Substitutions in a nanobody against an EF-Tu-like domain

The target is a translation elongation factor EFTu-like domain-containing protein from the Patescibacteria group, possibly a single domain of it.

Target sequence: MVEKKETTPGEEIGKVIHYFGKAMVAVVRLTGNLAVGDTVKIMRDEEEREEKVESMQVDHQPVESGKAGDEVAIKVSSPTKEGAVVYKIA

Starting nanobody, numbered consecutively along the chain rather than by an antibody scheme: QVQLVESGGGLVRPGGSLRLSCAASGSTDDIAIMGWYRQAPGKQRELVARITIVGRTKYADSVKGRFTISRDNAKNAVYLQMNSLKPEDTAVYYCNAAKAGDIGPEYWGQGTQVTVSS

Here is the predicted structure of the unmutated complex.
Amino acid sequence: MVEKKETTPGEEIGKVIHYFGKAMVAVVRLTGNLAVGDTVKIMRDEEEREEKVESMQVDHQPVESGKAGDEVAIKVSSPTKEGAVVYKIA
Amino acid sequence: QVQLVESGGGLVRPGGSLRLSCAASGSTDDIAIMGWYRQAPGKQRELVARITIVGRTKYADSVKGRFTISRDNAKNAVYLQMNSLKPEDTAVYYCNAAKAGDIGPEYWGQGTQVTVSS
């Protein structure tokens, strides 16, 4: 268990700070690295789900990765609440 | 189907100040970015400043330290405080907005004239 990477259960890589409901886009303030192709777990209250990061935007421009301090926009499959915690799992 | 209406332009002496305002109406859900562009006669339209829904800003180098963009998300409004105006700031200033999404349309106002002259 302790041999796994920094994305182990309990390690967050960001929090949702805004959600665009009609576009179904979540804005995530990153505290760790995230890249197109990664899978994340988004958790709030008793709700959790996995999302594959198929695209990312910073300042309305496509990017392939983001790092701590970035605010990245990602498409999500269902409504996502502000304050949800984002964990990297792949 | 977003309408943008600018105000606050006018004639001002060099060194003076103006405050531009832009209000969005219509289908204003999911406006991700609002900003200001300007176009002087015979020149291409250029970015002046833009601001995201979460408050992250960018400025053209030519206006840094003199102009400040701000945004009121509840009113769907964006403002440009222009200080220490120079004759080269003379232009039509356009409000711009873009919605969130992969291919979101951009919306433009009709423009407001700013003239900096003695």

Every structure and outcome here is a computational prediction, untested by experiment.

1. The first candidate changes three binder residues in CDR3: Ala98 to Gln, Gly101 to Phe and Asp102 to Leu. In the starting design, the initial baseline, Ala98 rests against target His60, the backbone of Gly101 hydrogen-bonds to target Gln57, and Asp102 grazes target Ser55 and Gln57. With these substitutions, the binder's predicted hold on the target loosens. No reliable binding arrangement emerges, so the contacts offer no explanation, and the baseline stays.

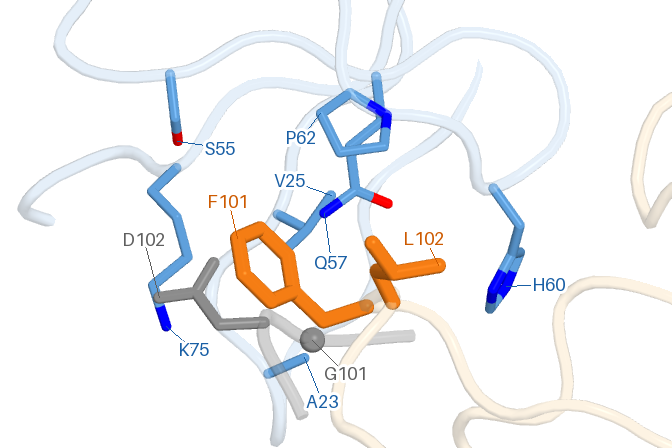
Binder Gly101 to Phe and Asp102 to Leu near target Ser55, Gln57 and Lys75, with old side chains in gray, new ones in orange and target residues in blue. Only one of the repeated predictions is pictured each time, with dashes for its possible hydrogen bonds; the text follows the consensus of the predictions, so the two can differ.

2. Binder Asp30 goes to Val in CDR1, with Ile53 to Tyr and Arg56 to Leu in CDR2. Asp30 touches target Phe20 and Lys22 and hydrogen-bonds to the backbone of Lys22 and Ala23. Ile53 lies against target His18 and Phe20. Arg56, though near the like-charged target Arg29, forms a salt bridge with target Glu71 and a hydrogen bond to the Gly69 backbone. Following these substitutions, the nanobody is predicted to bind much more weakly, and its placement is uncertain. Valine and leucine cannot make those polar bonds, a plausible but unisolated cause. The baseline stands.

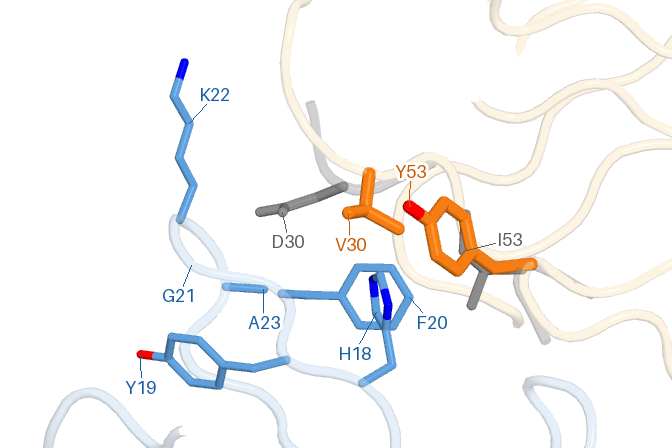
Binder Asp30 to Val and Ile53 to Tyr, laid onto the earlier design's pose, beside target His18, Phe20 and Lys22.

3. The substitution is Ala98 to Arg, at the CDR3 position that meets target His60. Assuming the binder acquires it, the complex is expected to be about as stable as before. Arginine also lies against His60, but its charge finds no partner, which may be why the extra length brings no clear gain. The baseline keeps alanine.

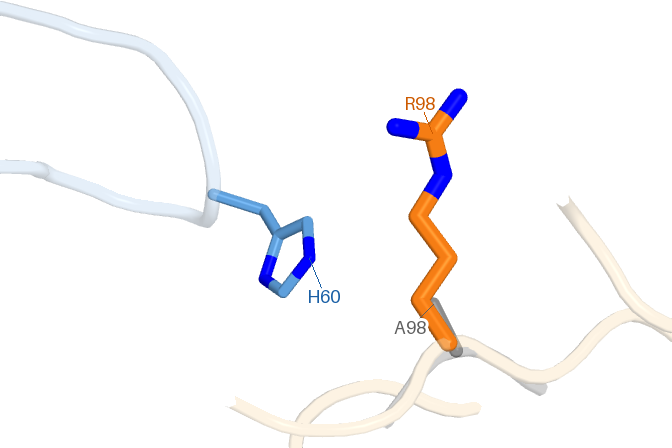
Binder Ala98 to Arg beside target His60.

4. This candidate carries Lys99 to Tyr, replacing a CDR3 residue that only brushes target His60. With tyrosine here, the modelled grip slackens, and the binder has no dependable position on the target. So light an original contact does not explain the loss, although lysine might support the loop's shape. Lys99 is retained.

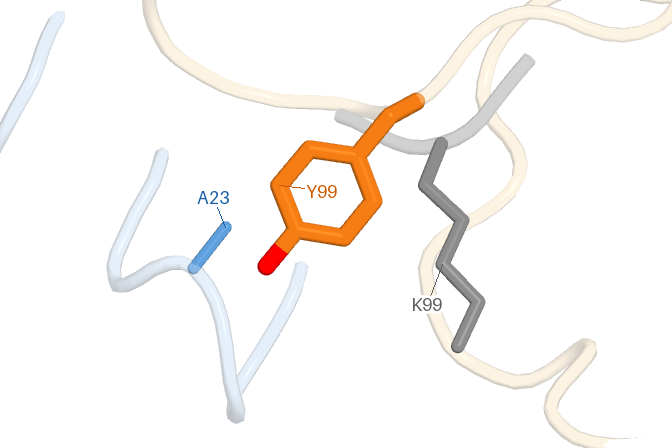
Binder Lys99 to Tyr near target Ala23.

5. Three consecutive CDR3 residues change: Lys99 to Asn, Ala100 to Tyr and Gly101 to Leu. The originals respectively skim target His60, sit against target Phe20 and make the backbone hydrogen bond to target Gln57. Following these substitutions, predicted binding is weaker, and no trustworthy complex forms. Two bulky side chains in place of small ones may crowd the loop, but losing Lys99 is already unfavorable in candidate 4. None is carried forward.

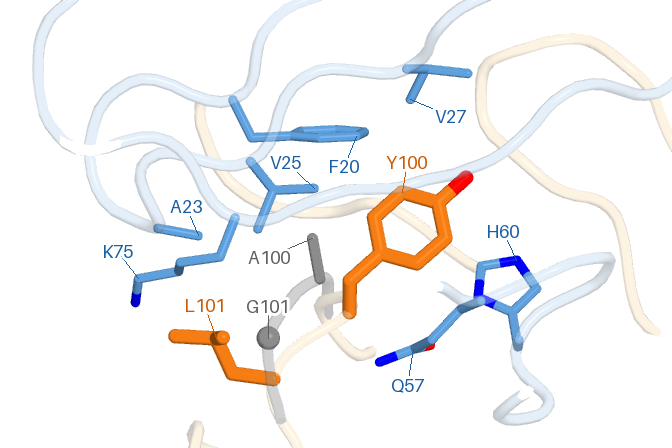
Binder Ala100 to Tyr and Gly101 to Leu near target Phe20, Val25 and Gln57.

6. The sole substitution is Gly101 to Tyr, where the binder has offered only its backbone to target Gln57. Assuming the binder acquires this ring, the computed stability of the complex stays about the same. Tyrosine preserves the backbone bond, contacts target Val25, Ser55, Gln57, Ala73, Ile74 and Lys75, and hydrogen-bonds to both the side chain and backbone of Ser55. A ring with a polar tip suits this mixed surface, yet the contacts do not explain why no gain follows. The baseline is unchanged.

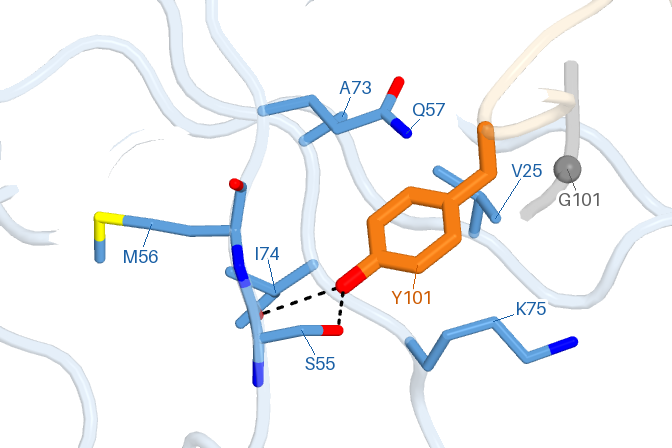
Binder Gly101 to Tyr among target Val25, Ser55, Gln57, Ala73 and Lys75.

7. This candidate combines Asp30 to Ser, Lys99 to Ser and Ala100 to Thr. Binder Asp30 bonds to the target backbone at Lys22 and Ala23, Lys99 lightly meets target His60, and Ala100 touches target Phe20. With these three hydroxyl-bearing residues, the predicted hold loosens and the binding arrangement is unresolved. Serine may be a poor stand-in for the aspartate or the lysine, but the effects cannot be separated. The baseline stays.

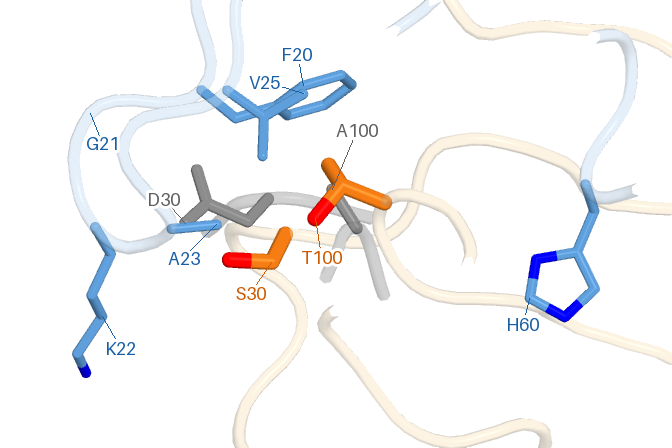
Binder Asp30 to Ser and Ala100 to Thr near target Phe20, Lys22, Ala23 and Val25.

8. The substitutions, all in CDR3, are Ala100 to Thr, Gly101 to Tyr and Pro105 to Thr. Ala100 touches target Phe20, Gly101 bonds to target Gln57, and Pro105 has no lasting target contact. Following these changes, the nanobody is predicted to bind much more strongly, and this becomes the baseline. Thr100 reaches target Val25 as well as Phe20. Tyr101 occupies much the same patch as in candidate 6, bonding to target Ser55 and now to the Ala73 backbone. Thr105 stays off the target. Binder Ile103 gains contact with target Pro62, while target Lys22 loses its salt bridge to binder Asp29 and its backbone bond to Asp30. Since tyrosine alone gives no gain, one or both threonines probably contribute, perhaps by extending the nonpolar contact or letting the loop settle differently.

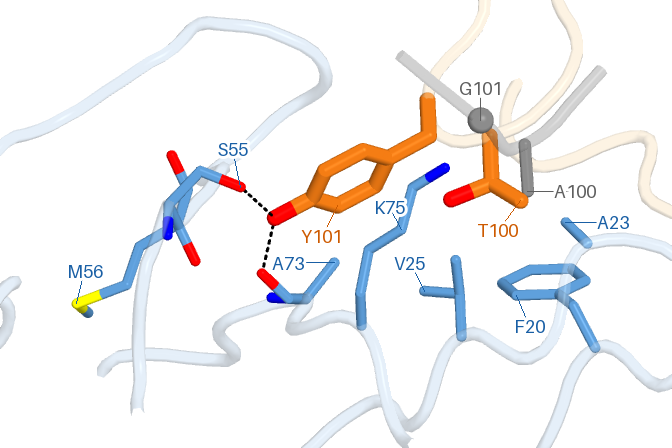
Binder Gly101 to Tyr and Ala100 to Thr among target Phe20, Val25, Ser55 and Ala73.

9. In CDR1, the substitution is Ile33 to Ser; the isoleucine leans on target Asp59 and His60. Assuming the binder acquires serine, the complex is expected to remain about as stable. Ser33 gives up Asp59 but touches and hydrogen-bonds to His60, while binder Arg56 loses its bond to the target Gly69 backbone. The new polar bond may roughly offset the losses. The baseline keeps isoleucine.

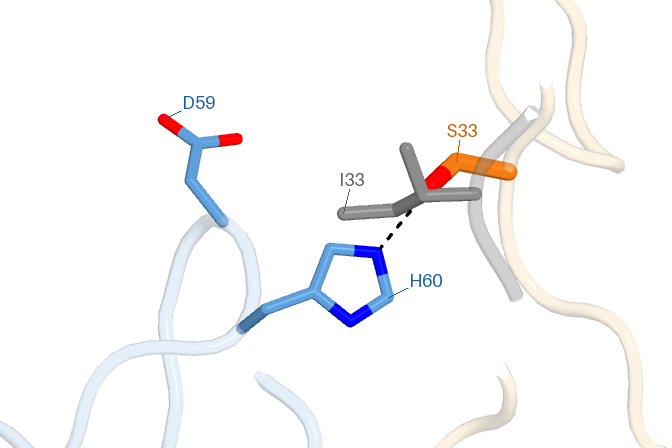
Binder Ile33 to Ser beside target Asp59 and His60.

10. This candidate carries Asp30 to Tyr. In the baseline, the aspartate contacts target Phe20, Lys22 and Ala23 and hydrogen-bonds to the Ala23 backbone. With tyrosine, the modelled hold loosens. The ring still meets Lys22 and Ala23, but the Phe20 contact and the hydrogen bond disappear, and a restored salt bridge between binder Asp29 and target Lys22 does not compensate. A compact carboxylate probably suits the exposed backbone of this target loop better. Asp30 stays.

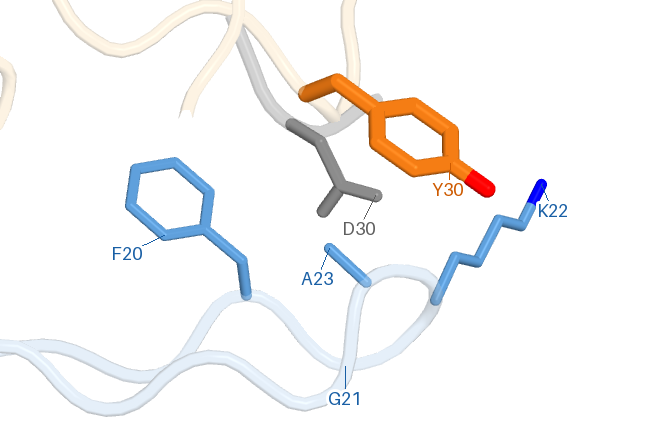
Binder Asp30 to Tyr beside target Phe20, Lys22 and Ala23.

11. The substitutions are Asp30 to Phe, Ile33 to Thr and Val54 to Tyr. Asp30 engages the target loop at Ala23, Ile33 touches target Asp59 and His60, and Val54, in CDR2, lies against target Ile17. Following these changes, predicted binding is far weaker, with no credible placement of the binder. Phenylalanine cannot supply the aspartate's hydrogen bond, in keeping with candidate 10, but either other substitution may add to the loss. The baseline stands.

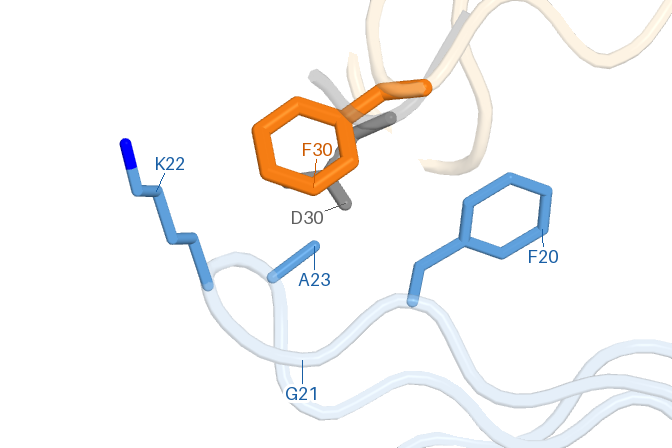
Binder Asp30 to Phe near target Phe20, Lys22 and Ala23.

12. The substitution is Tyr101 to Asn. The binder's tyrosine spans target Val25, Gln57, Ala73, Ile74 and Lys75 and bonds to Ser55 and Ala73. Assuming the binder acquires asparagine, the computed complex is much less stable. Asn101 manages only a contact with target Val25 and a hydrogen bond to Gln57, and binder Asp30 loses its close fit against target Ala23. The short amide apparently cannot cover the patch or reach the same partners. Tyrosine is retained, and evidently matters greatly in this version of the loop.

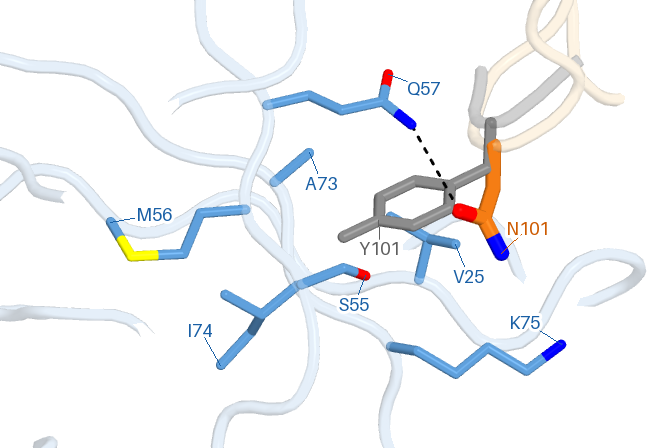
Binder Tyr101 to Asn among target Val25, Ser55, Gln57 and Ala73.

13. This candidate combines Ile33 to Gly, Val54 to Pro and Ala98 to Arg. Binder Ile33 meets target Asp59 and His60, Val54 meets Ile17, and Ala98 also meets His60. With these substitutions, the predicted hold loosens sharply. Pro54 and Arg98 keep their partners, but Gly33 hardly reaches His60, and binder Asp30 loses both its contact and its bond with target Ala23. As Arg98 is neutral in candidate 3, suspicion falls on the glycine and proline, either of which could alter a loop's shape. The baseline stays.

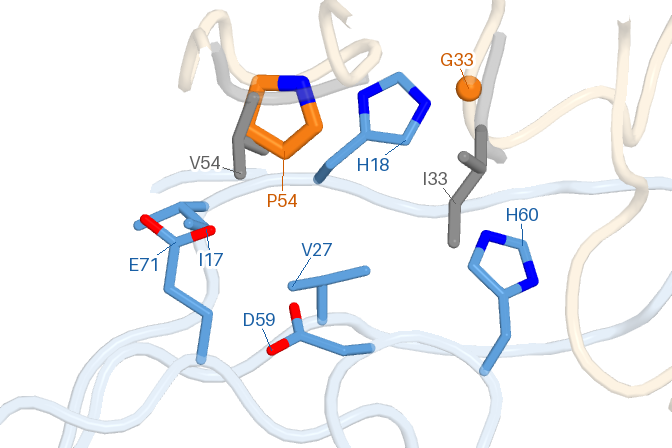
Binder Val54 to Pro and Ile33 to Gly near target Ile17, His18, Asp59 and His60.

14. The substitutions are Ile31 to Val, Ile33 to Ser and Ala98 to Arg. Ile31, in CDR1, grazes target Phe20; Ile33 touches target Asp59 and His60, and Ala98 touches His60. Following these changes, the nanobody is predicted to bind more strongly, and this becomes the baseline. Val31 remains at the fringe of Phe20, Ser33 hydrogen-bonds to His60, and Arg98 lies against the same histidine. Serine and arginine are each neutral alone in earlier candidates, so the gain may arise from their pairing around His60, from the smaller valine, or both.

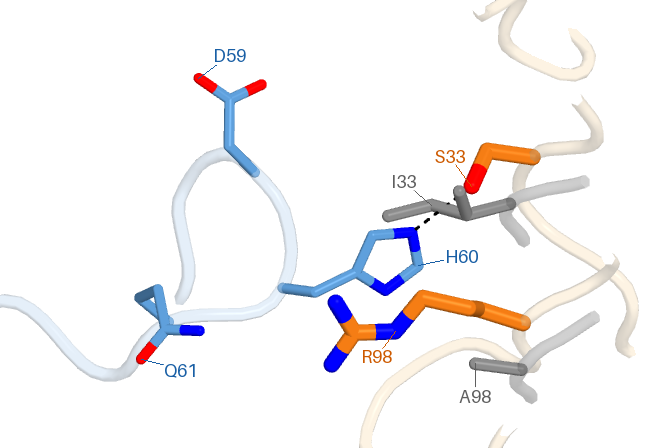
Binder Ile33 to Ser and Ala98 to Arg near target Asp59, His60 and Gln61.

15. The substitution is Arg98 to Gln, again at the binder position adjoining target His60. Assuming the binder acquires glutamine, the expected stability of the complex is essentially unchanged. Gln98 keeps the His60 contact, suggesting that a positive charge is unnecessary here. The baseline keeps arginine.

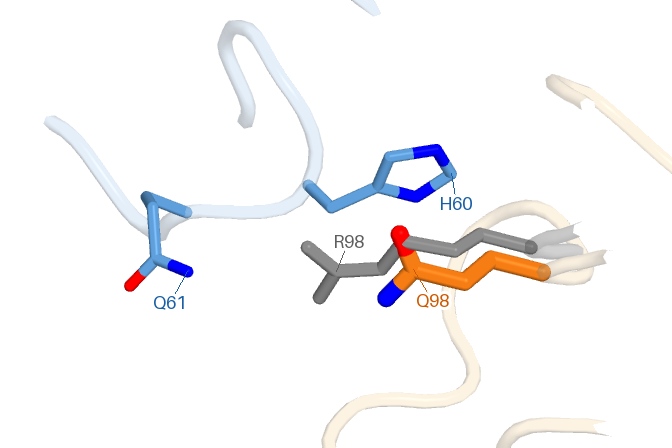
Binder Arg98 to Gln beside target His60 and Gln61.

16. This candidate carries Asp29 to Ser, Thr100 to Gly and Tyr101 to Glu. In the current baseline, Asp29 of CDR1 forms a salt bridge with target Lys22, and Thr100 contacts target Phe20 and Val25. Tyr101 covers its usual patch, bonding to the target backbone at Ser55, Met56 and Ala73. With these substitutions, the modelled grip weakens greatly and no reliable arrangement is found. Losing the ring could suffice, judging by candidate 12, though an ion pair and the threonine side chain go too. None is kept.

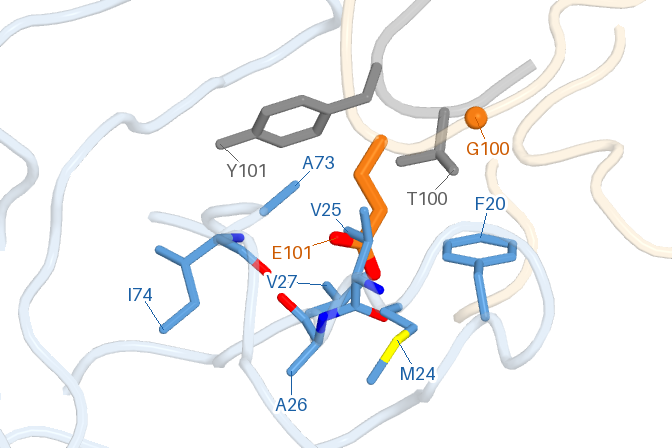
Binder Tyr101 to Glu and Thr100 to Gly, laid onto the earlier design's pose, near target Phe20, Val25 and Ala73.

17. Three binder positions revert to their starting residues: Val31 to Ile, Arg98 to Ala and Tyr101 to Gly. Val31 skims target Phe20, Arg98 meets target His60, and Tyr101 spans the surface from target Val25 to Ser55 and Lys75. Following these substitutions, predicted binding is far weaker. Ile31 and Ala98 make the same contacts as the residues they replace, whereas Gly101 merely brushes target Gln57. The vacated tyrosine site is the likeliest cause, and the baseline stands.

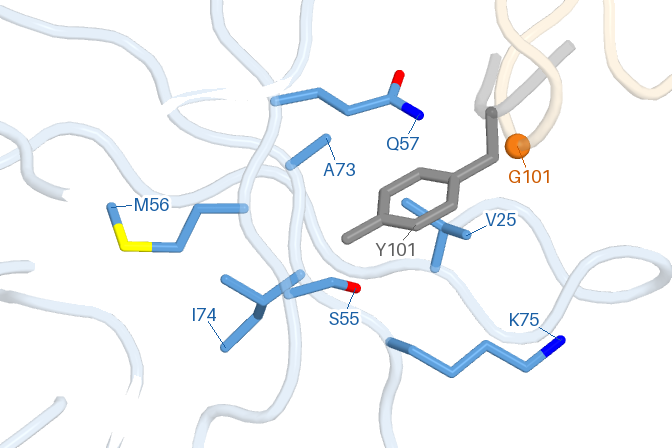
Binder Tyr101 to Gly among target Val25, Ser55, Gln57, Ala73 and Lys75.

18. The substitution is Glu106 to Gly, at a CDR3 position with no persistent target contact. Assuming the binder acquires it, the complex is predicted to be more stable, and this becomes the baseline. Gly106 also stays clear of the target; binder Asp30 regains contact with target Phe20, while Ile103 leaves target Pro62. Added loop flexibility or the removal of a negative charge may help indirectly, but the contacts do not settle the cause.

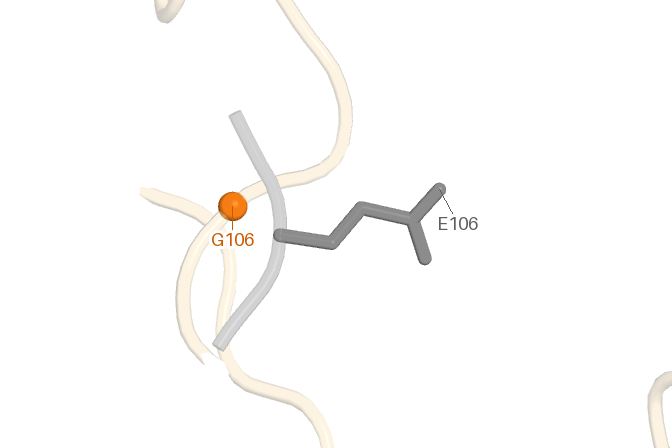
Binder Glu106 to Gly, with no target residue close enough to be drawn.

Candidate 18 is the best design overall, with a confidently modelled interface and predicted binding far stronger than at the start. It carries Ile31 to Val, Ile33 to Ser, Ala98 to Arg, Ala100 to Thr, Gly101 to Tyr, Pro105 to Thr and Glu106 to Gly.

Final sequence: QVQLVESGGGLVRPGGSLRLSCAASGSTDDVASMGWYRQAPGKQRELVARITIVGRTKYADSVKGRFTISRDNAKNAVYLQMNSLKPEDTAVYYCNARKTYDIGTGYWGQGTQVTVSS

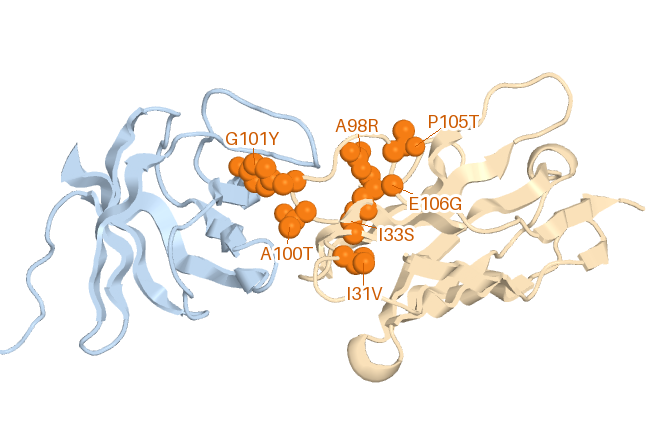
The whole final complex, with the target in pale blue, the binder in pale orange and side chains that differ from the start as orange spheres.

The predictions favor tyrosine at binder position 101, covering target Val25, Gln57, Ala73, Ile74 and Lys75 and hydrogen-bonding to Ser55 and Ala73. Its benefit appears in a loop that also has Thr100, against target Phe20 and Val25, and Thr105. They favor aspartate at binder position 30, bonded to the target Ala23 backbone, with Asp29 beside target Lys22. Around target His60, serine at binder position 33 supplies a hydrogen bond, and position 98 accepts arginine or glutamine. Glycine is preferred to glutamate at 106, away from the interface.

The rest of the modelled interface pairs small or branched nonpolar binder residues with the target: Ala32 with Phe20, Ile53 with His18 and Phe20, and Val54 with Ile17 and His18. Binder Arg56 adds a salt bridge to target Glu71. None of these is varied alone, so their exact requirements remain open. The predictions argue against shrinking Tyr101, putting an aromatic ring at position 30 or replacing Lys99, and, less certainly, against combining glycine at 33 with proline at 54.